# A nanobody against an acetyltransferase: strand, helices and loop

This site poses a mixed chemical problem. Strands, helices and a charged loop lie side by side, so a binder must cover nonpolar surface while finding partners for the polar groups it buries. The target is ribosomal-protein-S5p-alanine acetyltransferase from Vibrio.

Target sequence: MGAKRDAGFFQVDTWASKLLKLEELHRLGLAYYCLIFDADTKEMKGTVSFSNLVRFPFHSCNLGYSLAEDAQGQGYMRRALSMAIPYMFEYQNMHRIAASYMPHNKRSEAVLENMGFEREGFAKDYLLINGKWEDHILTSLHNPNWKQA

Starting nanobody: QVQLVESGGGVVQTGDSLMLSCTVSGHVDSDKWMGWFRQTPRKQREFVAAIKTSSGSTIYGNSVKGRFTVSRDNAKNMVYLRMNSLKPEDTAVYFCAVMRILPSPDVILVRLLYWGQGTQVTVSS

A model of the two together, with the target as the first chain:
């Protein structure tokens, strides 16, 4: 046991506890978390996550993603989603993937539109971000090949 | 169910070498990758290295390539990370993980399946 934390101080980020929670959700089939790397340089460029998986009667999940600042505008997210979304439709038999973005977030808008997501609503004061409740545009993508189990 | 336990962390000096070990309990399919990522005190999770269970093919993060080596012992069901020429920026909690890797010509997508509690490595100036 080389690593030891002092009882009264948590100087290290609580990342270990976040990883344990994510692992539990993954084992229960409630979340899927993916890392994006450049195939040539092997540099990490971002993440893709599917969360809030609900089976019957919704068969739906929520898409989240992020890119490193130096990875923006280079197509990494589009290429990653072109692999990850089919996995969720084909192997996890999801009917619907939901994603939302703040109205001024043109990067997210472009990514979701390029992947075929369609706007279905507007959510007022949807998420608390930096101390302010922010509006979001709601979108979804549907599985044309969903199978009744 | 797969469980992973890391060991071998500690406090070392700049320029030192250290080897981390990961004991893997449970079955890991031959098409999966096993390896390491790390969490620094103020940074998000970084990919370090991985090795494919079946072929022994390896992938390294850019910041550790040439200094770190990932390897495995199938008979003992163990994964290792040999870290040479350590720098203060290598200070982190190191996590062993099992992952699925989906390659393409442009992008590699890594899905994390299992990971351990981590082991602390501290590199002094």
């Amino acid at each position: 046991m080389g690593a030891k934390r002092d009882a009264g101080f948590f100087q290290v980020d609580t990342w270990a506890s976040k990883l344990l929670k994510l692992e539990e959700l993954h084992r229960l089939g409630l979340a899927y978390y993916c890392l994006i790397f450049d195939a040539d340089t092997k540099e990490m460029k971002g993440t893709v996550s599917f969360s809030n998986l609900v089976r019957f009667p919704f068969h739906s999940c929520n898409l989240g993603y992020s890119l490193a600042e130096d990875a923006q505008g280079q197509g990494y997210m589009r290429r990653a989603l072109s692999m990850a979304i089919p996995y969720m439709f084909e192997y996890q038999n999801m009917h619907r993937i939901a994603a939302s973005y703040m109205p001024h977030n043109k990067r997210s808008e472009a990514v979701l539109e390029n992947m075929g997501f369609e706007r279905e609503g507007f959510a007022k004061d949807y998420l608390l971000i930096n101390g302010k409740w922010e509006d979001h545009i709601l979108t979804s993508l549907h599985n044309p090949n969903w199978k009744q189990a | 169910q797969v469980q992973l336990v890391e060991s071998g962390g500690g406090v070392v000096q700049t320029g030192d070498s250290l080897m981390l070990s990961c004991t893997v309990s449970g079955h890991v399919d031959s098409d999966k990758w096993m390896g390491w990522f790390r969490q620094t005190p103020r940074k998000q999770r970084e990919f370090v290295a991985a090795i494919k269970t079946s072929s022994g093919s390896t992938i390294y993060g850019n910041s550790v390539k040439g200094r770190f080596t990932v390897s495995r012992d199938n008979a003992k069901n163990m994964v290792y990370l040999r870290m040479n020429s350590l720098k203060p920026e290598d200070t982190a909690v190191y996590f062993c993980a099992v992952m699925r890797i989906l390659p393409s010509p442009d992008v590699i997508l890594v899905r994390l399946l299992y990971w351990g509690q981590g082991t602390q490595v501290t590199v002094s100036s």

Nothing here is measured: every structure and effect on binding is a model's prediction. Numbering runs sequentially along each chain, with no antibody scheme. All edits are in the binder, and each variant is made from the incumbent, the best design so far.

## CDR3 and the helices

Problem: Is predicted binding lower or higher after S104M, V107S and L113H?

Solution: Lower. In CDR3, M104 reaches target R79 and A80, and H113 gains a backbone hydrogen bond to target H26. But S107 keeps only Y76 from valine's target contacts, losing R79 and M83. Lost nonpolar contact may outweigh the gains, though no edit is isolated.

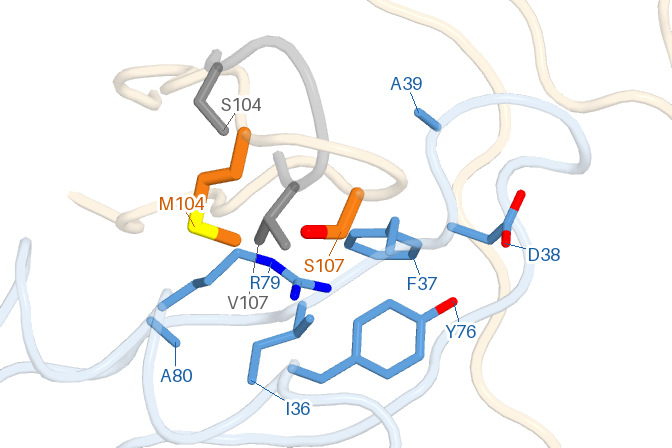
V107S and S104M near target Y76, R79 and A80, with old side chains gray, new ones orange and target residues blue. Dashes in these pictures mark polar contacts in a single prediction; the text counts only contacts that most of the models share.

Problem: Quick check on L113Y: a predicted gain, loss or wash?

Solution: Gain, and this variant becomes the incumbent. Tyrosine, like leucine, only grazes target H26, so the contacts do not explain the improvement.

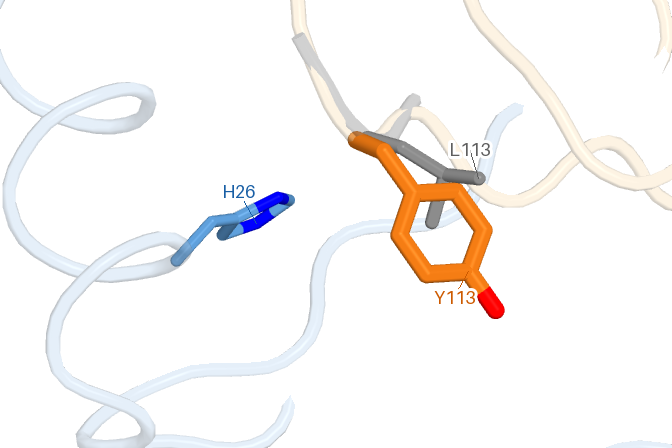
L113Y beside target H26.

Problem: If L102F, V107M and L112F were the only differences, would predicted binding stay the same?

Solution: No, it would fall sharply. F102 reaches target Y87, and M107 trades target Y76 for I36, A80 and M83. F112 loses leucine's backbone hydrogen bonds to target Y33 and H26. The extra bulk may displace CDR3, but the blame cannot be divided.

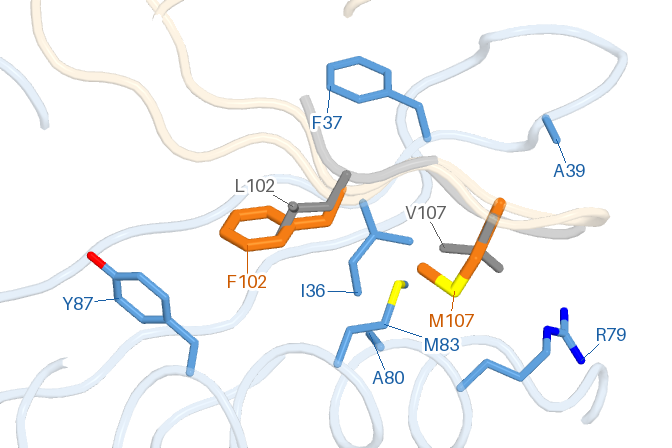
V107M and L102F near target I36, A80, M83 and Y87.

## CDR3 at the target's loop

Problem: Does D106E leave modelled binding better or worse?

Solution: Neither; it looks about equal. Glutamate keeps aspartate's salt bridge to target R79 and backbone bond to target A39. The flexible arginine presumably accommodates either length.

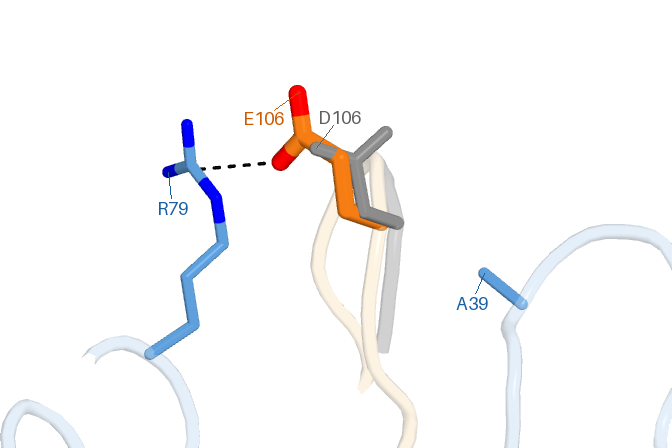
D106E with target A39 and R79.

Problem: Is computed binding lower or higher after I108L?

Solution: Essentially the same. Leucine slips away from target A39 but retains the K42 contact and backbone bond to target F37. Either isomer seems to fit.

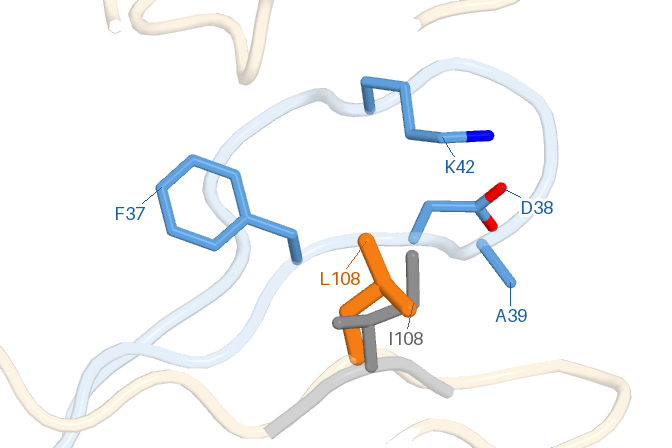
I108L with target F37, A39 and K42.

Problem: Are D106S and I108P a predicted gain, loss or wash?

Solution: A large loss, and the model cannot place the binder reliably. Serine lacks the charge that pairs with target R79, and proline lacks the backbone NH available for pairing with target F37. Either could matter.

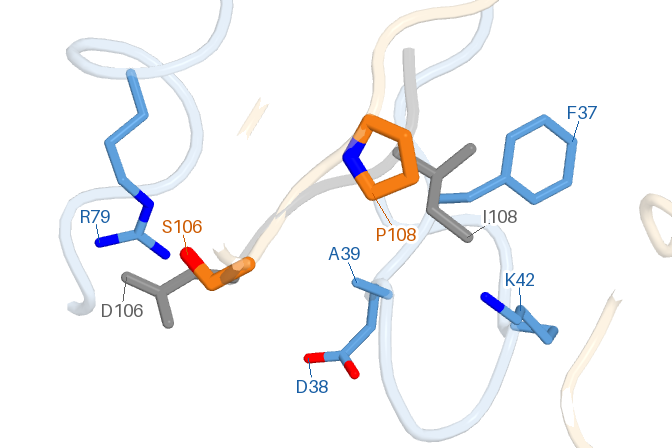
I108P and D106S near target F37, A39 and R79.

## CDR2 and the paired strand

Problem: With only I59D and R111I changed, would predicted binding hold steady?

Solution: No, it would rise greatly, giving a new incumbent. In CDR2, D59 turns a simple contact with target K42 into a salt bridge. In CDR3, I111 gives up arginine's contact with target Y32 and hydrogen bond to Y87, and rests against C34 and Y87. Binder Y113 now hydrogen-bonds to target Y87 and H26. This variant alone cannot separate the edits.

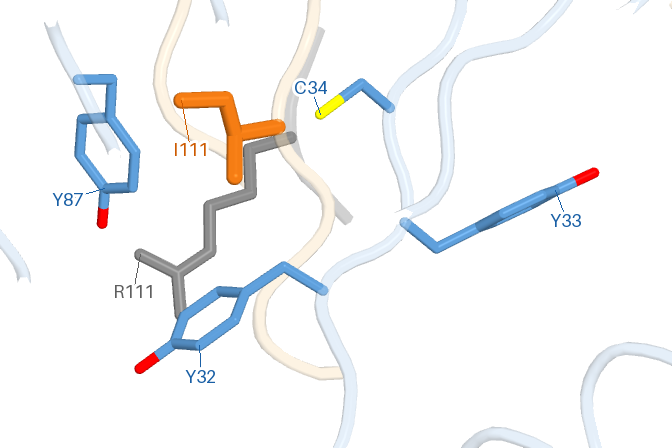
R111I among target Y32, C34 and Y87.

Problem: On this incumbent, does D106E make expected binding better or worse?

Solution: Neither. Binder W115 loses touch with target H26, but the bonds to target R79 and A39 persist, so again either acid serves.

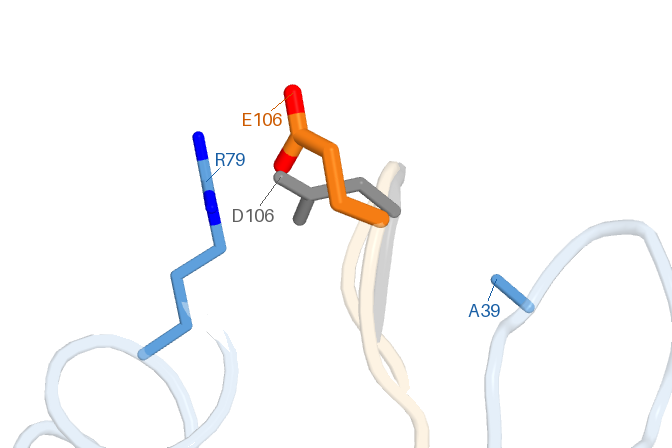
D106E beside target R79 and A39.

Problem: Is predicted binding lower or higher after D59I?

Solution: About the same, so D59 stays. Isoleucine breaks the salt bridge and only brushes target K42. This points to R111I as the source of the earlier gain, probably because a nonpolar side chain suits target C34 and Y87 better than a charged one.

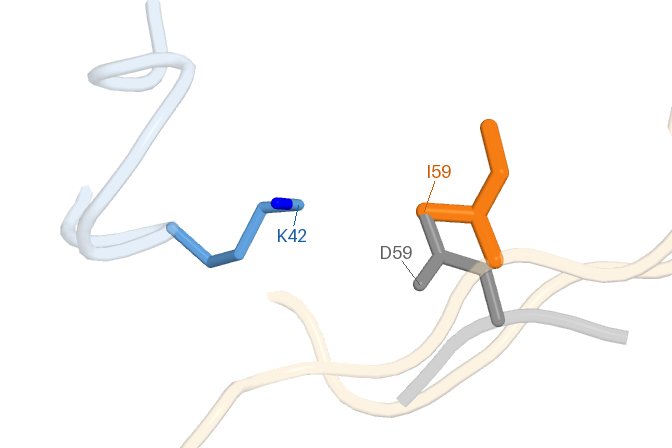
D59I beside target K42.

Problem: Is V110E a computed gain, loss or wash?

Solution: Loss. The backbone bond to target L35 and contact with target F37 both survive. The likely cost is a carboxylate partly buried against nonpolar residues.

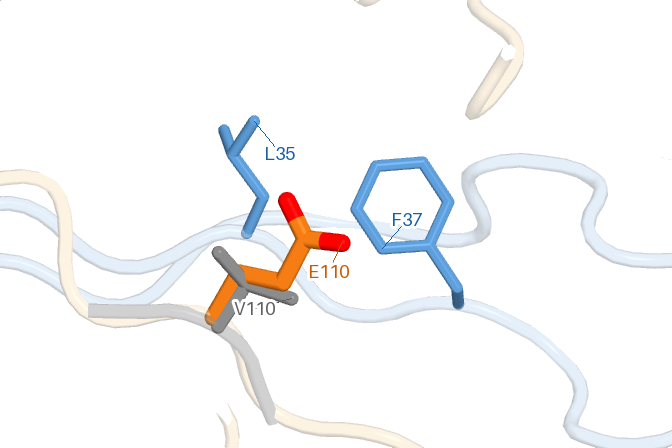
V110E with target L35 and F37.

Problem: If L112A were the only difference, would modelled binding be unchanged?

Solution: No, it would decrease. Alanine keeps the backbone bond to target Y33 but loses leucine's packing against Y33 and L35. Binder W115 gains contact with target L35 while losing L22 and its bond to L19, and binder Y113 loses its bond to target H26. Leucine appears to brace its neighbours.

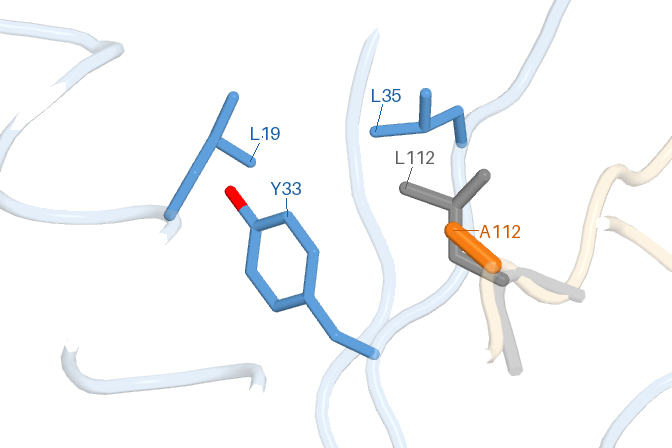
L112A near target L19, Y33 and L35.

Problem: Does I111P leave predicted binding better or worse?

Solution: Far worse. Proline still touches target C34 but no longer reaches Y87. Its ring probably also strains the stretch of CDR3 that pairs with the target's strand.

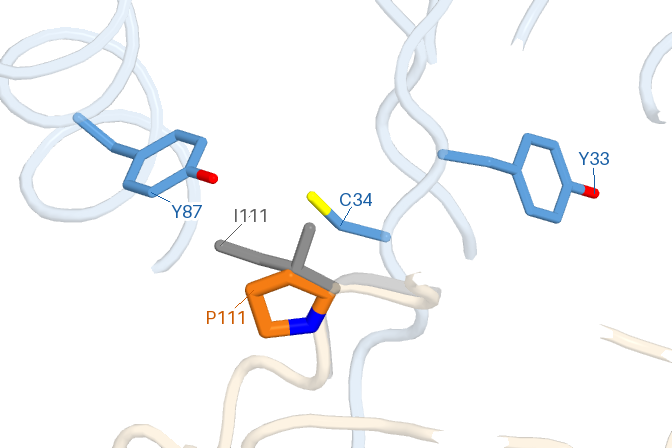
I111P with target Y33, C34 and Y87.

## CDR1 and the length of CDR3

Problem: Is expected binding lower or higher after K32D, S104D and I108L?

Solution: Higher, and all three edits enter the incumbent. CDR1 position 32 has no stable target contact either way, D104 touches target M83 as serine did, and L108 keeps isoleucine's partners. Binder V2, F47 and N62 gain contacts with target R27, K42 and T41, respectively. Since I108L was neutral earlier, added negative charge may help near the target's basic residues, but neither aspartate is isolated.

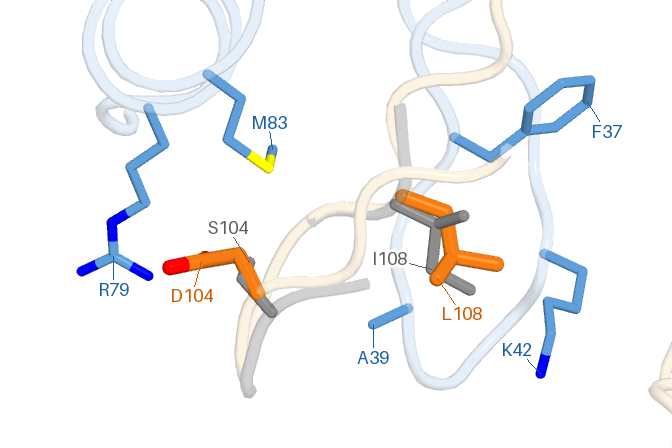
I108L and S104D near target F37, K42, R79 and M83.

Problem: Is V107G a predicted gain, loss or wash?

Solution: A large loss, with no trustworthy bound arrangement. Glycine removes the side chain that nestles among target Y76, R79 and M83, and probably loosens CDR3 too.

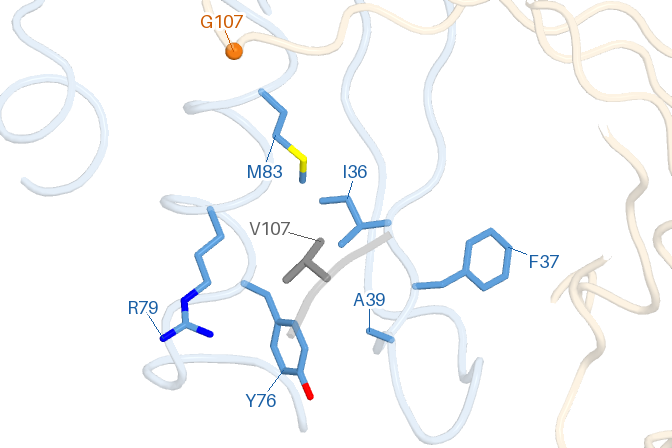
V107G, overlaid on the incumbent's pose, with target Y76, R79 and M83.

Problem: With Y113P as the sole change, would computed binding stay the same?

Solution: No, it would drop steeply. Proline still touches target H26 but loses the backbone bond to it, which binder L112 takes up. The contact with target Y32 and hydrogen bond to Y87 vanish, and binder R45 shifts from target W15 and M44 to L19. Both tyrosine's side chain and its backbone probably matter.

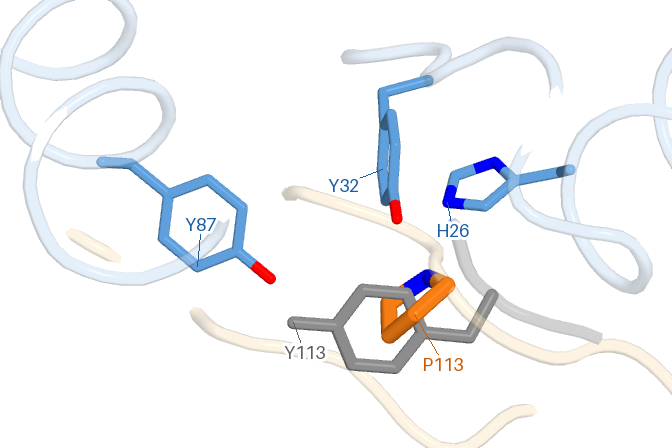
Y113P with target H26, Y32 and Y87.

Problem: Do D106S, L108F and L109I leave predicted binding better or worse?

Solution: Worse. S106 reduces the salt bridge with target R79 to a hydrogen bond. F108 leans on target F37 and leaves K42, while I109 exchanges target C34, M83 and A84 for A80. Each could contribute. The complex still forms with S106, hinting that proline drove the earlier collapse.

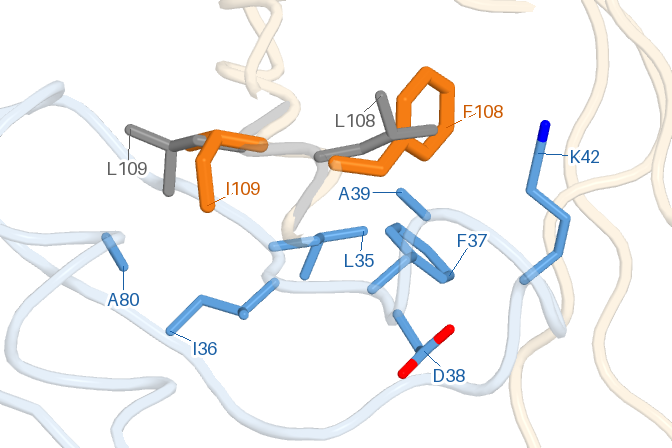
L108F and L109I near target F37, K42 and A80.

## The whole interface

The best design carries K32D, I59D, S104D, I108L, R111I and L113Y. It is predicted to bind far better than the start, with a confidently modelled interface.

Its sequence: QVQLVESGGGVVQTGDSLMLSCTVSGHVDSDDWMGWFRQTPRKQREFVAAIKTSSGSTDYGNSVKGRFTVSRDNAKNMVYLRMNSLKPEDTAVYFCAVMRILPDPDVLLVILYYWGQGTQVTVSS

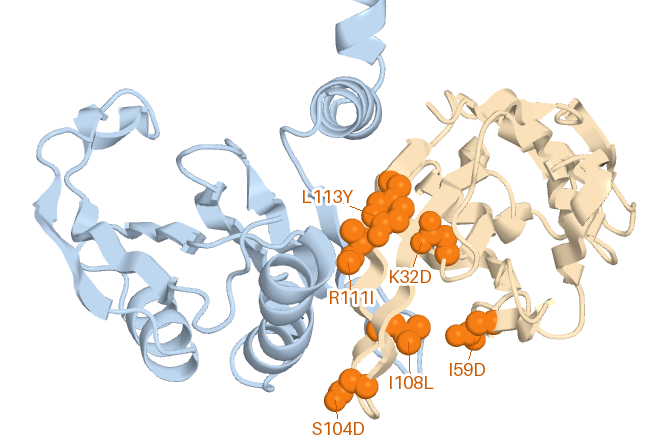
The final complex, with the target pale blue, the binder pale orange and side chains that differ from the start as orange spheres.

The predictions favor a CDR3 that extends the target's sheet, with binder positions 106, 108, 110 and 112 bonding backbone to backbone with target A39, F37, L35 and Y33. Beside it, framework W115 lies against target L19, L22 and E23.

The favored side chains are mostly aliphatic: valine at binder positions 107 and 110, leucine or isoleucine at 108, leucine at 109 and 112, and isoleucine at 111. Tyrosine suits 113, and either acid suits 106, opposite target R79. The salt bridge from binder 59 to target K42 appears optional.

The predictions argue against proline in or beside the paired stretch, glutamate at 110, arginine at 111, and cutting back 107 or 112. Bulkier residues at 107, 108 and 112 appear only in losing combinations, so their individual effects remain uncertain.